The starting design is a 75-residue minibinder set against a response regulator receiver protein from Chthoniobacter. All structures and binding outcomes here are computer predictions, not measurements.

The target sequence: MPTTILSPRASTAARTFRILAVDDDPNSTLLTKIALERTGRFAVCEVNDPHAAAAAARLFGPDLVVMDVDMPRLDGRAAALLIQSIAGLEEVPVLFVTSLIPEGTAASRNAFGWHGPLEKPVSPKRLARAIDHILQHGVLDS

The starting design: MSEEEKIKELAKELLRDFRAFLKKRGGINIEMFSDETLVEIAIGASRREINMSPETFEKLKKQFLKYLKEDLKEQ

In silico complex, binder last:
Amino acid sequence: MPTTILSPRASTAARTFRILAVDDDPNSTLLTKIALERTGRFAVCEVNDPHAAAAAARLFGPDLVVMDVDMPRLDGRAAALLIQSIAGLEEVPVLFVTSLIPEGTAASRNAFGWHGPLEKPVSPKRLARAIDHILQHGVLDS
Amino acid sequence: MSEEEKIKELAKELLRDFRAFLKKRGGINIEMFSDETLVEIAIGASRREINMSPETFEKLKKQFLKYLKEDLKEQ
Repeated sequence: MPTTILSPRASTAARTFRILAVDDDPNSTLLTKIALERTGRFAVCEVNDPHAAAAAARLFGPDLVVMDVDMPRLDGRAAALLIQSIAGLEEVPVLFVTSLIPEGTAASRNAFGWHGPLEKPVSPKRLARAIDHILQHGVLDS
Repeated sequence: MSEEEKIKELAKELLRDFRAFLKKRGGINIEMFSDETLVEIAIGASRREINMSPETFEKLKKQFLKYLKEDLKEQ
């Protein structure tokens, strides 16, 4: 008789990285989710209310956060600090994206766990490479 | 020591922990953040178990914000 009828999957890909995408524009987070998940290497949780980002991060346990800076209801930098204030997420890397390069975010060269910003529009390929590099090396740019 | 004095001491400890948290993140301008956001960050960063009545906790939050705003003016 037959062995167990489990199909072999290619399957247990090595680790799937958990990405929290925070942007008040739902089109932006949806495109990010589609682009990253198509690689097979990421699972993306979308957050469109920045006030919900810390609670979502606590539940989701992200390996990296993609954060829009310019959100009128709560600045992305404040949202990043709230996430990094959660036990277990203190060192979660945050990759900022923005339509403008804010002067304060240039301090990301010196800020623990803050990366970028990348200027919108960010191609899916560039975004995936940036995320991979941060997760592998702890810094943006190779 | 009185309850008021205990609240003031804890508020000073929260401010110290908050400043250390921000120092690791260098140069961030927090003056644009709401009071509620600042308190939430400070509580998270402190890693303290806060066991007190909601009324006493509100007094703690107000005292922390008072010290934080005084600290920002001195800079």

The binder's first two helices and the loop between them gather around a target helix. From the first helix, F21 rests on target L81, Q84 and S85, while R25 hydrogen bonds to target Q84 and the backbone of E90. In the loop, I28 meets target L81 and W114, and F33 covers target R77, A78 and L81. From the second helix, T37, E40 and I41 lean on target L82, with I41 also reaching L81. Further along, binder R47 forms a salt bridge with target E90 and a hydrogen bond to the backbone of S85. Each round edits the best binder so far, called the parent sequence.

What does R25K+I28V do, given that R25 bonds to target Q84 and E90, and I28 lies against target L81 and W114?

Computed binding goes up, and both edits enter the parent sequence. K25 keeps the hydrogen bond to target Q84, lies along L81 and Q84, and trades the E90 bond for bonds to the backbone of target F112, through both its side chain and its own backbone. V28 keeps the same partners as isoleucine. The lysine's new contacts are a plausible cause, but this round cannot separate the two edits.

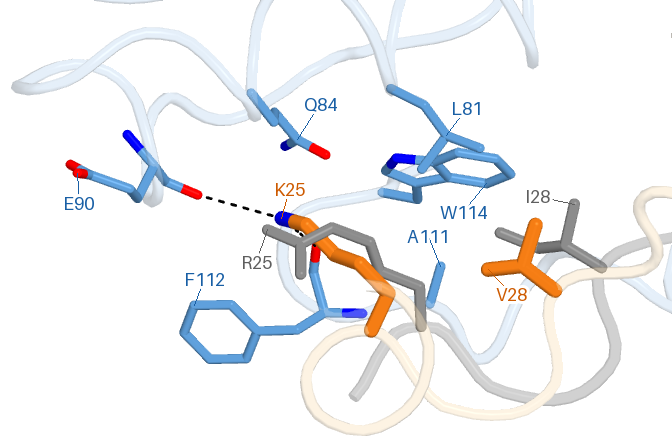
R25K+I28V is shown with old side chains in gray, new ones in orange, and target L81, Q84, E90, A111, F112 and W114 in blue. Only one of the repeated predictions is pictured each time, with dashes for its possible hydrogen bonds; the text follows the consensus of the predictions, so the two can differ.

How does N29S fare, at a loop position that only grazes target S108?

The edit is predicted to be harmless but no help, so the parent sequence stays. S29 has no lasting contact with the target, which suggests that the brush with S108 counts for little.

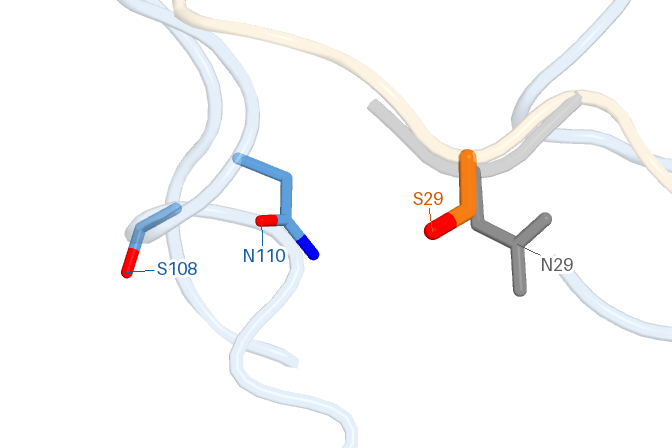
N29S is shown beside target S108 and N110.

What about E40D+I41F in the second helix, where E40 now skims target H51 and L82, and I41 sits on target L81 and L82?

Computed binding goes down sharply, and the pair is dropped. The variant cannot be placed reliably on the target, so its contacts are unknown. A rigid aromatic ring may be too bulky for the space beside the two leucines, though the shorter acid could also contribute.

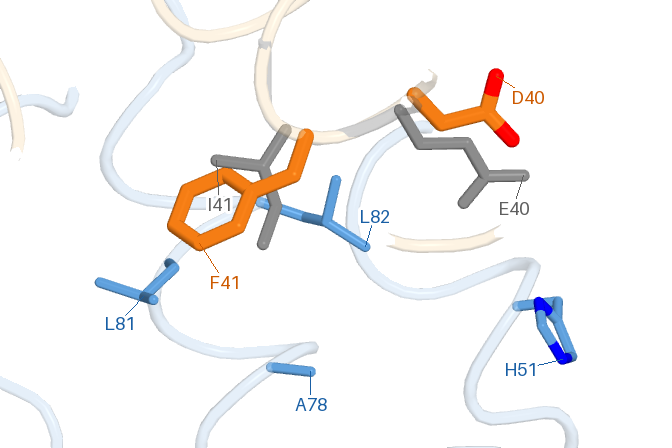
E40D+I41F is laid onto the parent's pose, with target H51, A78, L81 and L82.

What follows from M32G, which removes a loop side chain in faint contact with target R77?

The edit is predicted to boost binding and is carried forward. G32 makes no steady contact itself, but the backbone of binder N29 now hydrogen bonds to target R77, binder F33 reaches target D75, and binder R47 settles against target E90. Glycine allows backbone angles that other residues resist, so it may let the loop fit the surface more closely.

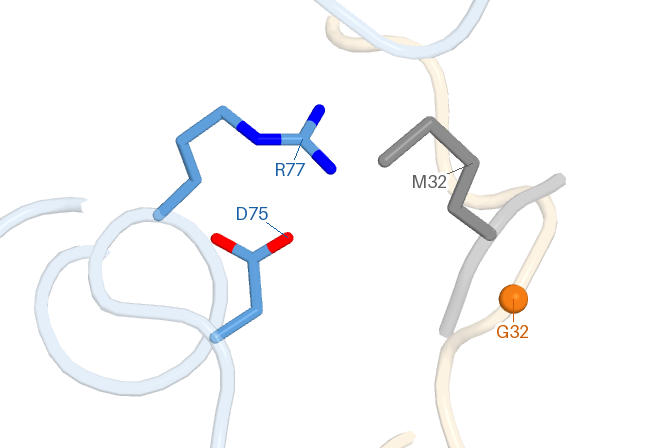
M32G is shown near target D75 and R77.

How does the binder respond to L22K+V28A, when L22 in the first helix brushes target L81, and V28 rests on target L81 and W114?

Together the edits are predicted to diminish binding, and neither is kept. K22 has no stable partner, and A28 holds on to L81 but loses W114. Alanine is probably too short to span both hydrophobic side chains, although the loss of the binder's leucine may matter too.

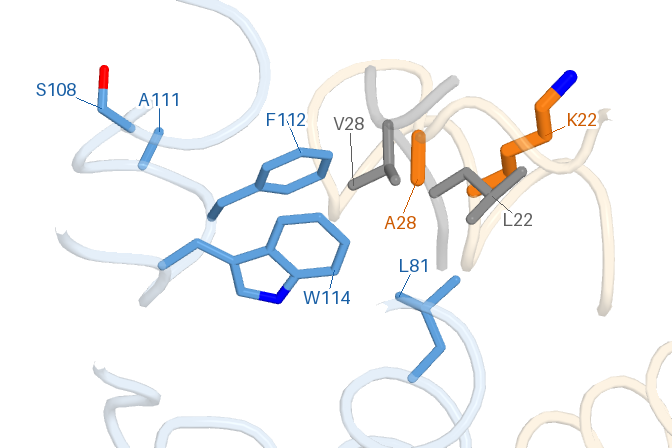
L22K+V28A is shown with target L81, S108, A111, F112 and W114.

What happens with F21Q, which replaces the ring lying across target L81, Q84 and S85?

Computed binding falls a long way, so F21 stays. Q21 touches only L81. Binder K25 loses its backbone-to-backbone bond with target F112 and binder F33 leaves L81, while binder T37 and I41 pick up target L74 and A78, respectively. These scattered shifts suggest that the ring helps seat the whole binder in a way a flexible polar amide cannot.

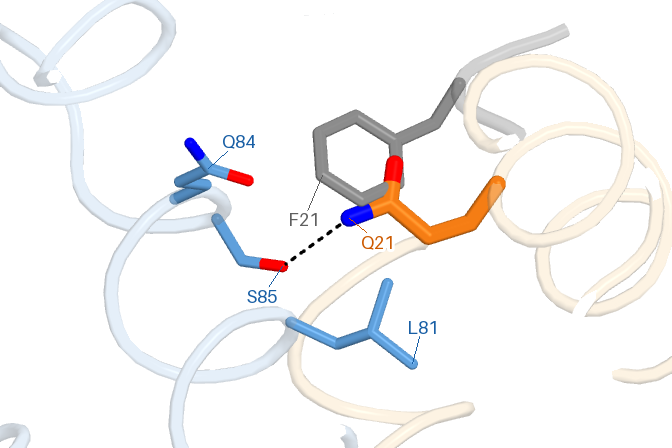
F21Q is shown against target L81, Q84 and S85.

What is the effect of N29L, now that N29 bonds through its backbone to target R77?

It is predicted to be harmful and is set aside. L29 makes the same backbone bond, so the contacts do not explain the result. Since serine was tolerated in an earlier parent, this loop position may prefer a small polar residue.

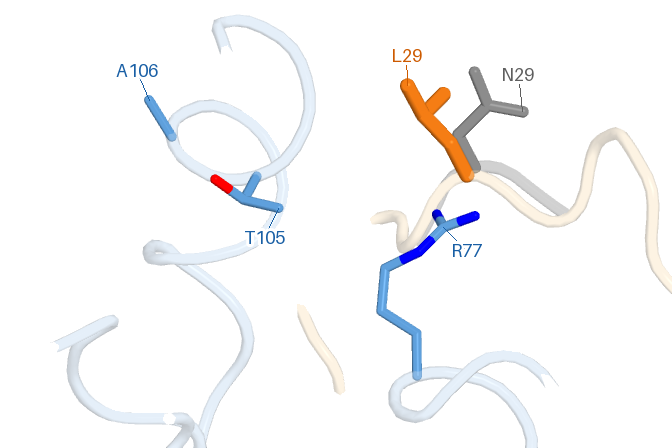
N29L is shown with target R77, T105 and A106.

Where does L22R+F33L lead, with L22 at the edge of target L81 and F33 spread over target D75, R77, A78 and L81?

Computed binding goes down, leaving the parent sequence unchanged. R22 finds no steady contact, and L33 retains only A78. Leucine probably cannot cover the area that the flat ring does, but the charge added at binder position 22 may share the blame.

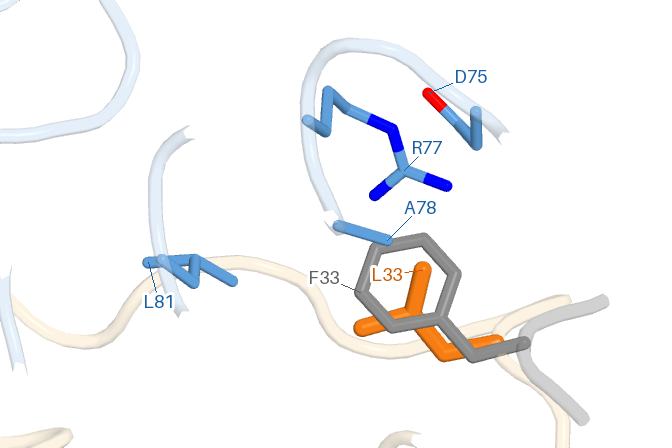
F33L is shown with target D75, R77, A78 and L81.

And F33R+I41A, which changes that same ring along with the isoleucine on target L81 and L82?

This pair is predicted to diminish binding greatly and is discarded. No dependable bound arrangement emerges. Putting a charge in place of one hydrophobic contact while trimming another likely strips much of the cover from the target helix, though each edit's share is unknown.

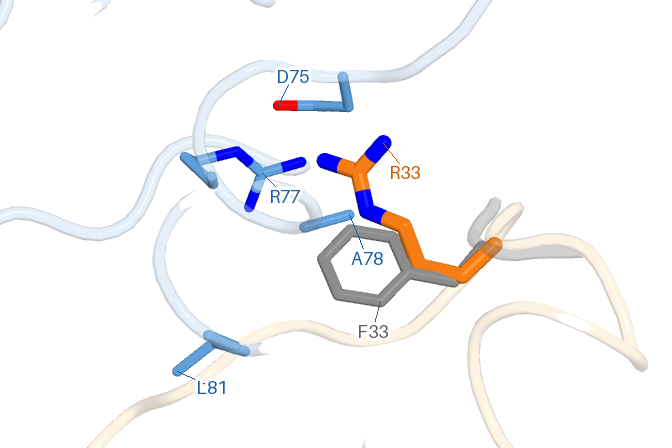
F33R is laid onto the parent's pose, with target D75, R77, A78 and L81.

What comes of G44N, at a spot in the second helix that scarcely reaches target S85?

The edit is predicted to be helpful and joins the parent sequence. N44 rests on S85 and hydrogen bonds to both it and target R58. Binder E40 closes onto target L82, while binder F33 lets go of target D75 and binder R47 lies less snugly on target E90, keeping its salt bridge. The amide appears to fill a gap and reach polar partners that glycine cannot.

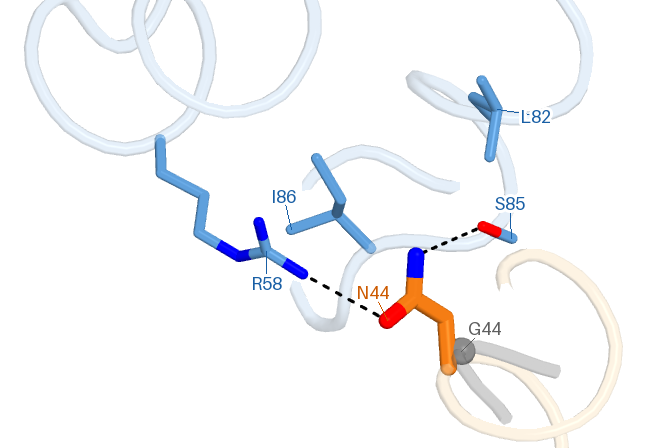
G44N is shown among target R58, L82, S85 and I86.

How does A42G turn out, at a second-helix position with no regular target contact?

Computed binding holds about level, and the parent sequence keeps its alanine. G42 is equally out of contact. Glycine tends to loosen helices, but any such cost seems too small to show here.

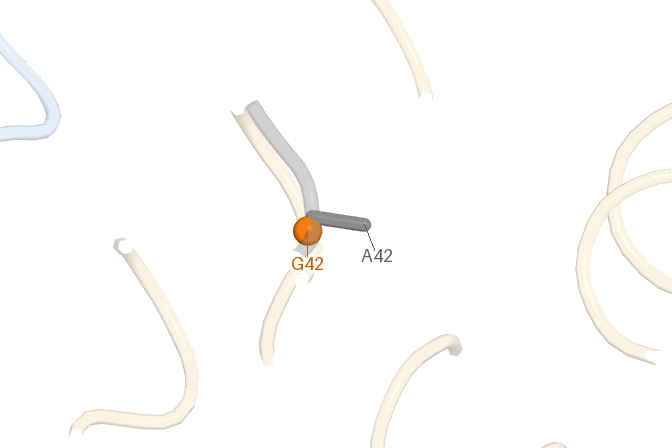
A42G is shown with no target residue close enough to draw.

What does F21Y bring, adding a hydroxyl to the ring that rests on target L81, Q84 and S85?

It is predicted to diminish binding and is not adopted. Y21 keeps those contacts and adds hydrogen bonds to the backbone of L81 and S85, so the contacts alone do not account for the loss. Burying the hydroxyl may cost more in crowding or lost water contacts than the bonds repay. As with glutamine, a polar group seems unwelcome here.

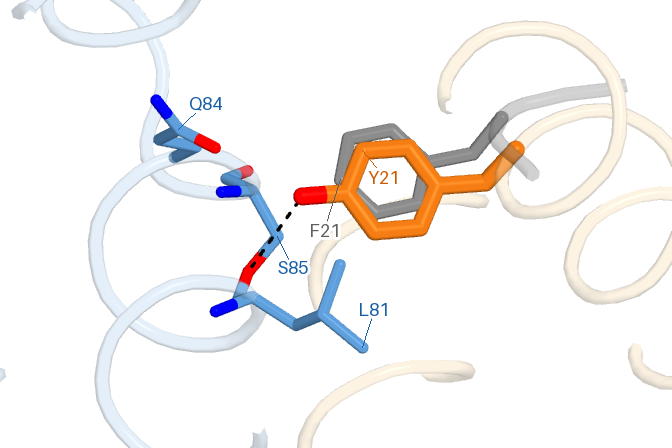
F21Y is shown against target L81, Q84 and S85.

What about K25T+R47W, when K25 engages target L81, Q84, A111 and F112, and R47 engages target S85, A87 and E90?

Computed binding drops steeply, and both edits are rejected. T25 loses the lysine's contacts and makes only a backbone hydrogen bond to target N110. W47 has no steady contact, so the E90 salt bridge is gone. Both sites seem suited to long, positively charged side chains, but this round cannot apportion the damage.

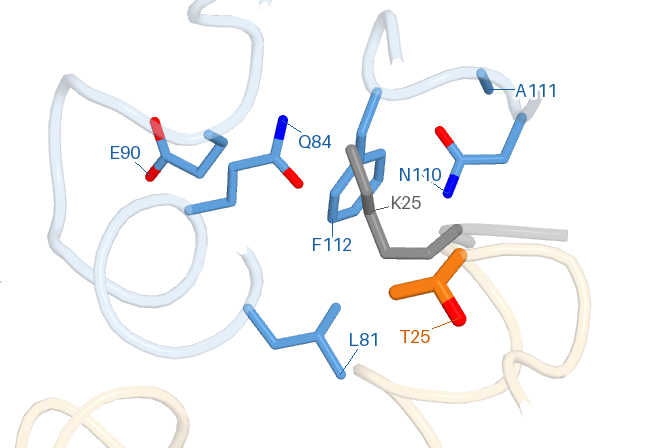
K25T is shown with target L81, Q84, E90, N110, A111 and F112.

How does K25L do alone, replacing the lysine that lies along target L81, Q84 and A111 and bonds to Q84 and F112?

The edit is predicted to be very harmful, so K25 remains. L25 preserves only the backbone-to-backbone bond with F112, and binder N44 loses its hydrogen bond to target R58. This isolates position 25 as important. Lysine probably suits it by combining a long nonpolar stem with a tip that donates hydrogen bonds, a pairing neither leucine nor threonine offers.

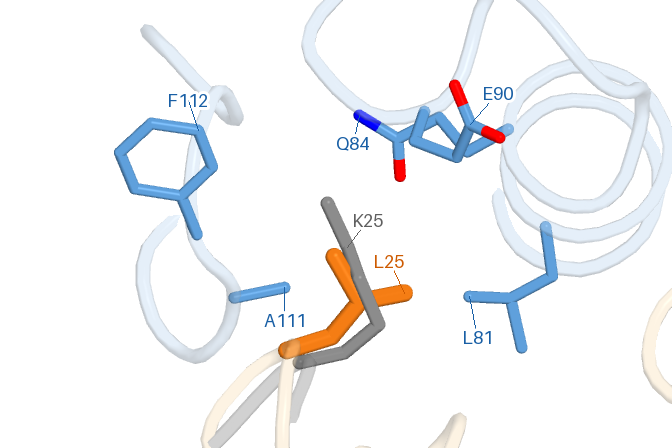
K25L is shown with target L81, Q84, E90, A111 and F112.

What results from E31D+N44D, where E31 in the loop grazes target R77, and N44 bonds to target R58 and S85?

The pair is predicted to diminish binding severely and is left behind. D31 still grazes R77, while D44 keeps the S85 contacts and forms a salt bridge with R58, so the contacts offer no explanation. A partly buried charge at position 44 may be costly, or the shorter acid at 31 may disturb the binder's loop.

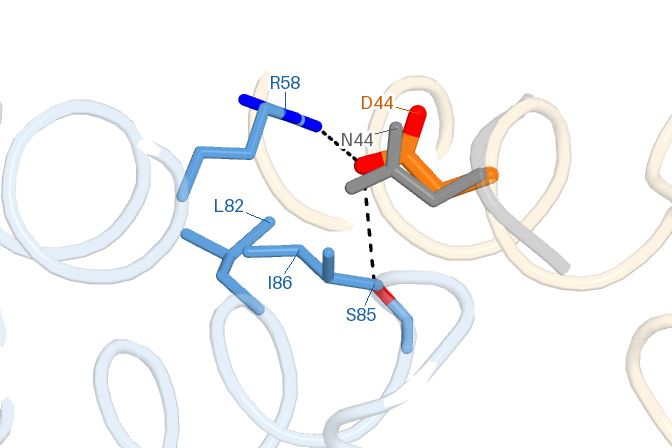
N44D is shown among target R58, L82, S85 and I86.

What does F21P+V28I do, with F21 on target L81, Q84 and S85, and V28 on target L81, A111 and W114?

Computed binding goes far down, and the parent sequence stands. The variant has no trustworthy placement on the target. Proline is the likelier culprit, since it removes the ring and tends to break helices, whereas isoleucine occupies position 28 in the starting design. Neither edit is tested alone, however.

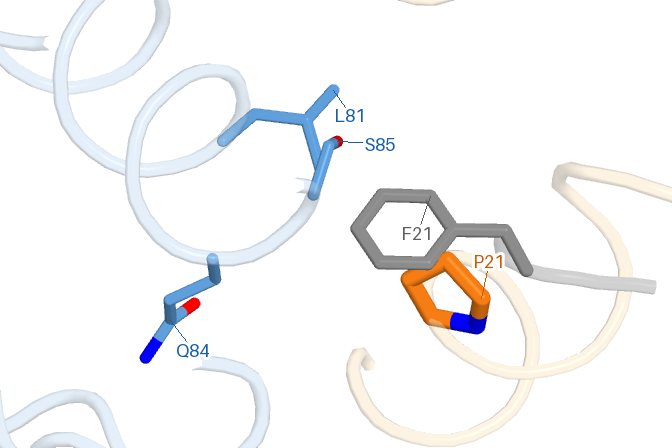
F21P is shown with target L81, Q84 and S85.

Which design is best overall?

It carries R25K+I28V+M32G+G44N. Its predicted binding is far better than that of the starting design, and its interface is modelled with confidence.

Its sequence: MSEEEKIKELAKELLRDFRAFLKKKGGVNIEGFSDETLVEIAINASRREINMSPETFEKLKKQFLKYLKEDLKEQ

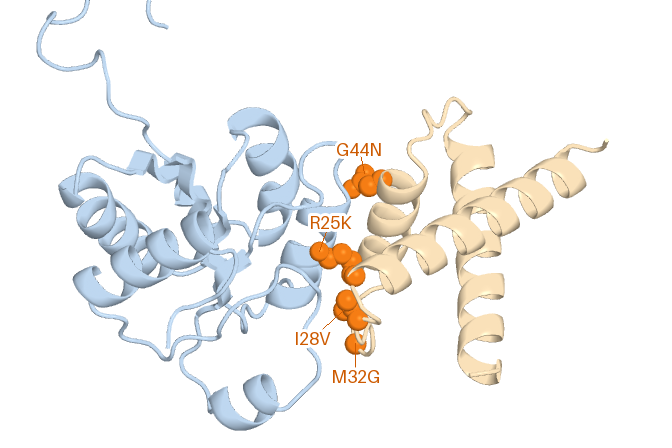
The whole final complex is shown with the target in pale blue, the binder in pale orange, and side chains that differ from the start as orange spheres.

What does this target want from a binder?

The predictions favor hydrophobic cover around target A78, L81, L82 and W114. On the binder, that means phenylalanine at 21 and, judging from paired edits, valine at 28, phenylalanine at 33 and isoleucine at 41. Around that patch they favor well-placed polar side chains: lysine at 25 for target Q84 and the F112 backbone, asparagine at 44 for target R58 and S85, and probably arginine at 47 for target E90. In the binder's loop they favor glycine at 32 and a small polar residue at 29, whose backbone meets target R77.

They argue against polar groups at binder position 21 and leucine at 25 or 29. With less certainty, they also disfavor proline at 21, shrinking 28 or 33, adding positive charge at 22 or 33, resizing 41, and placing an acid at 44. An added hydrogen bond or salt bridge does not by itself mean better predicted binding.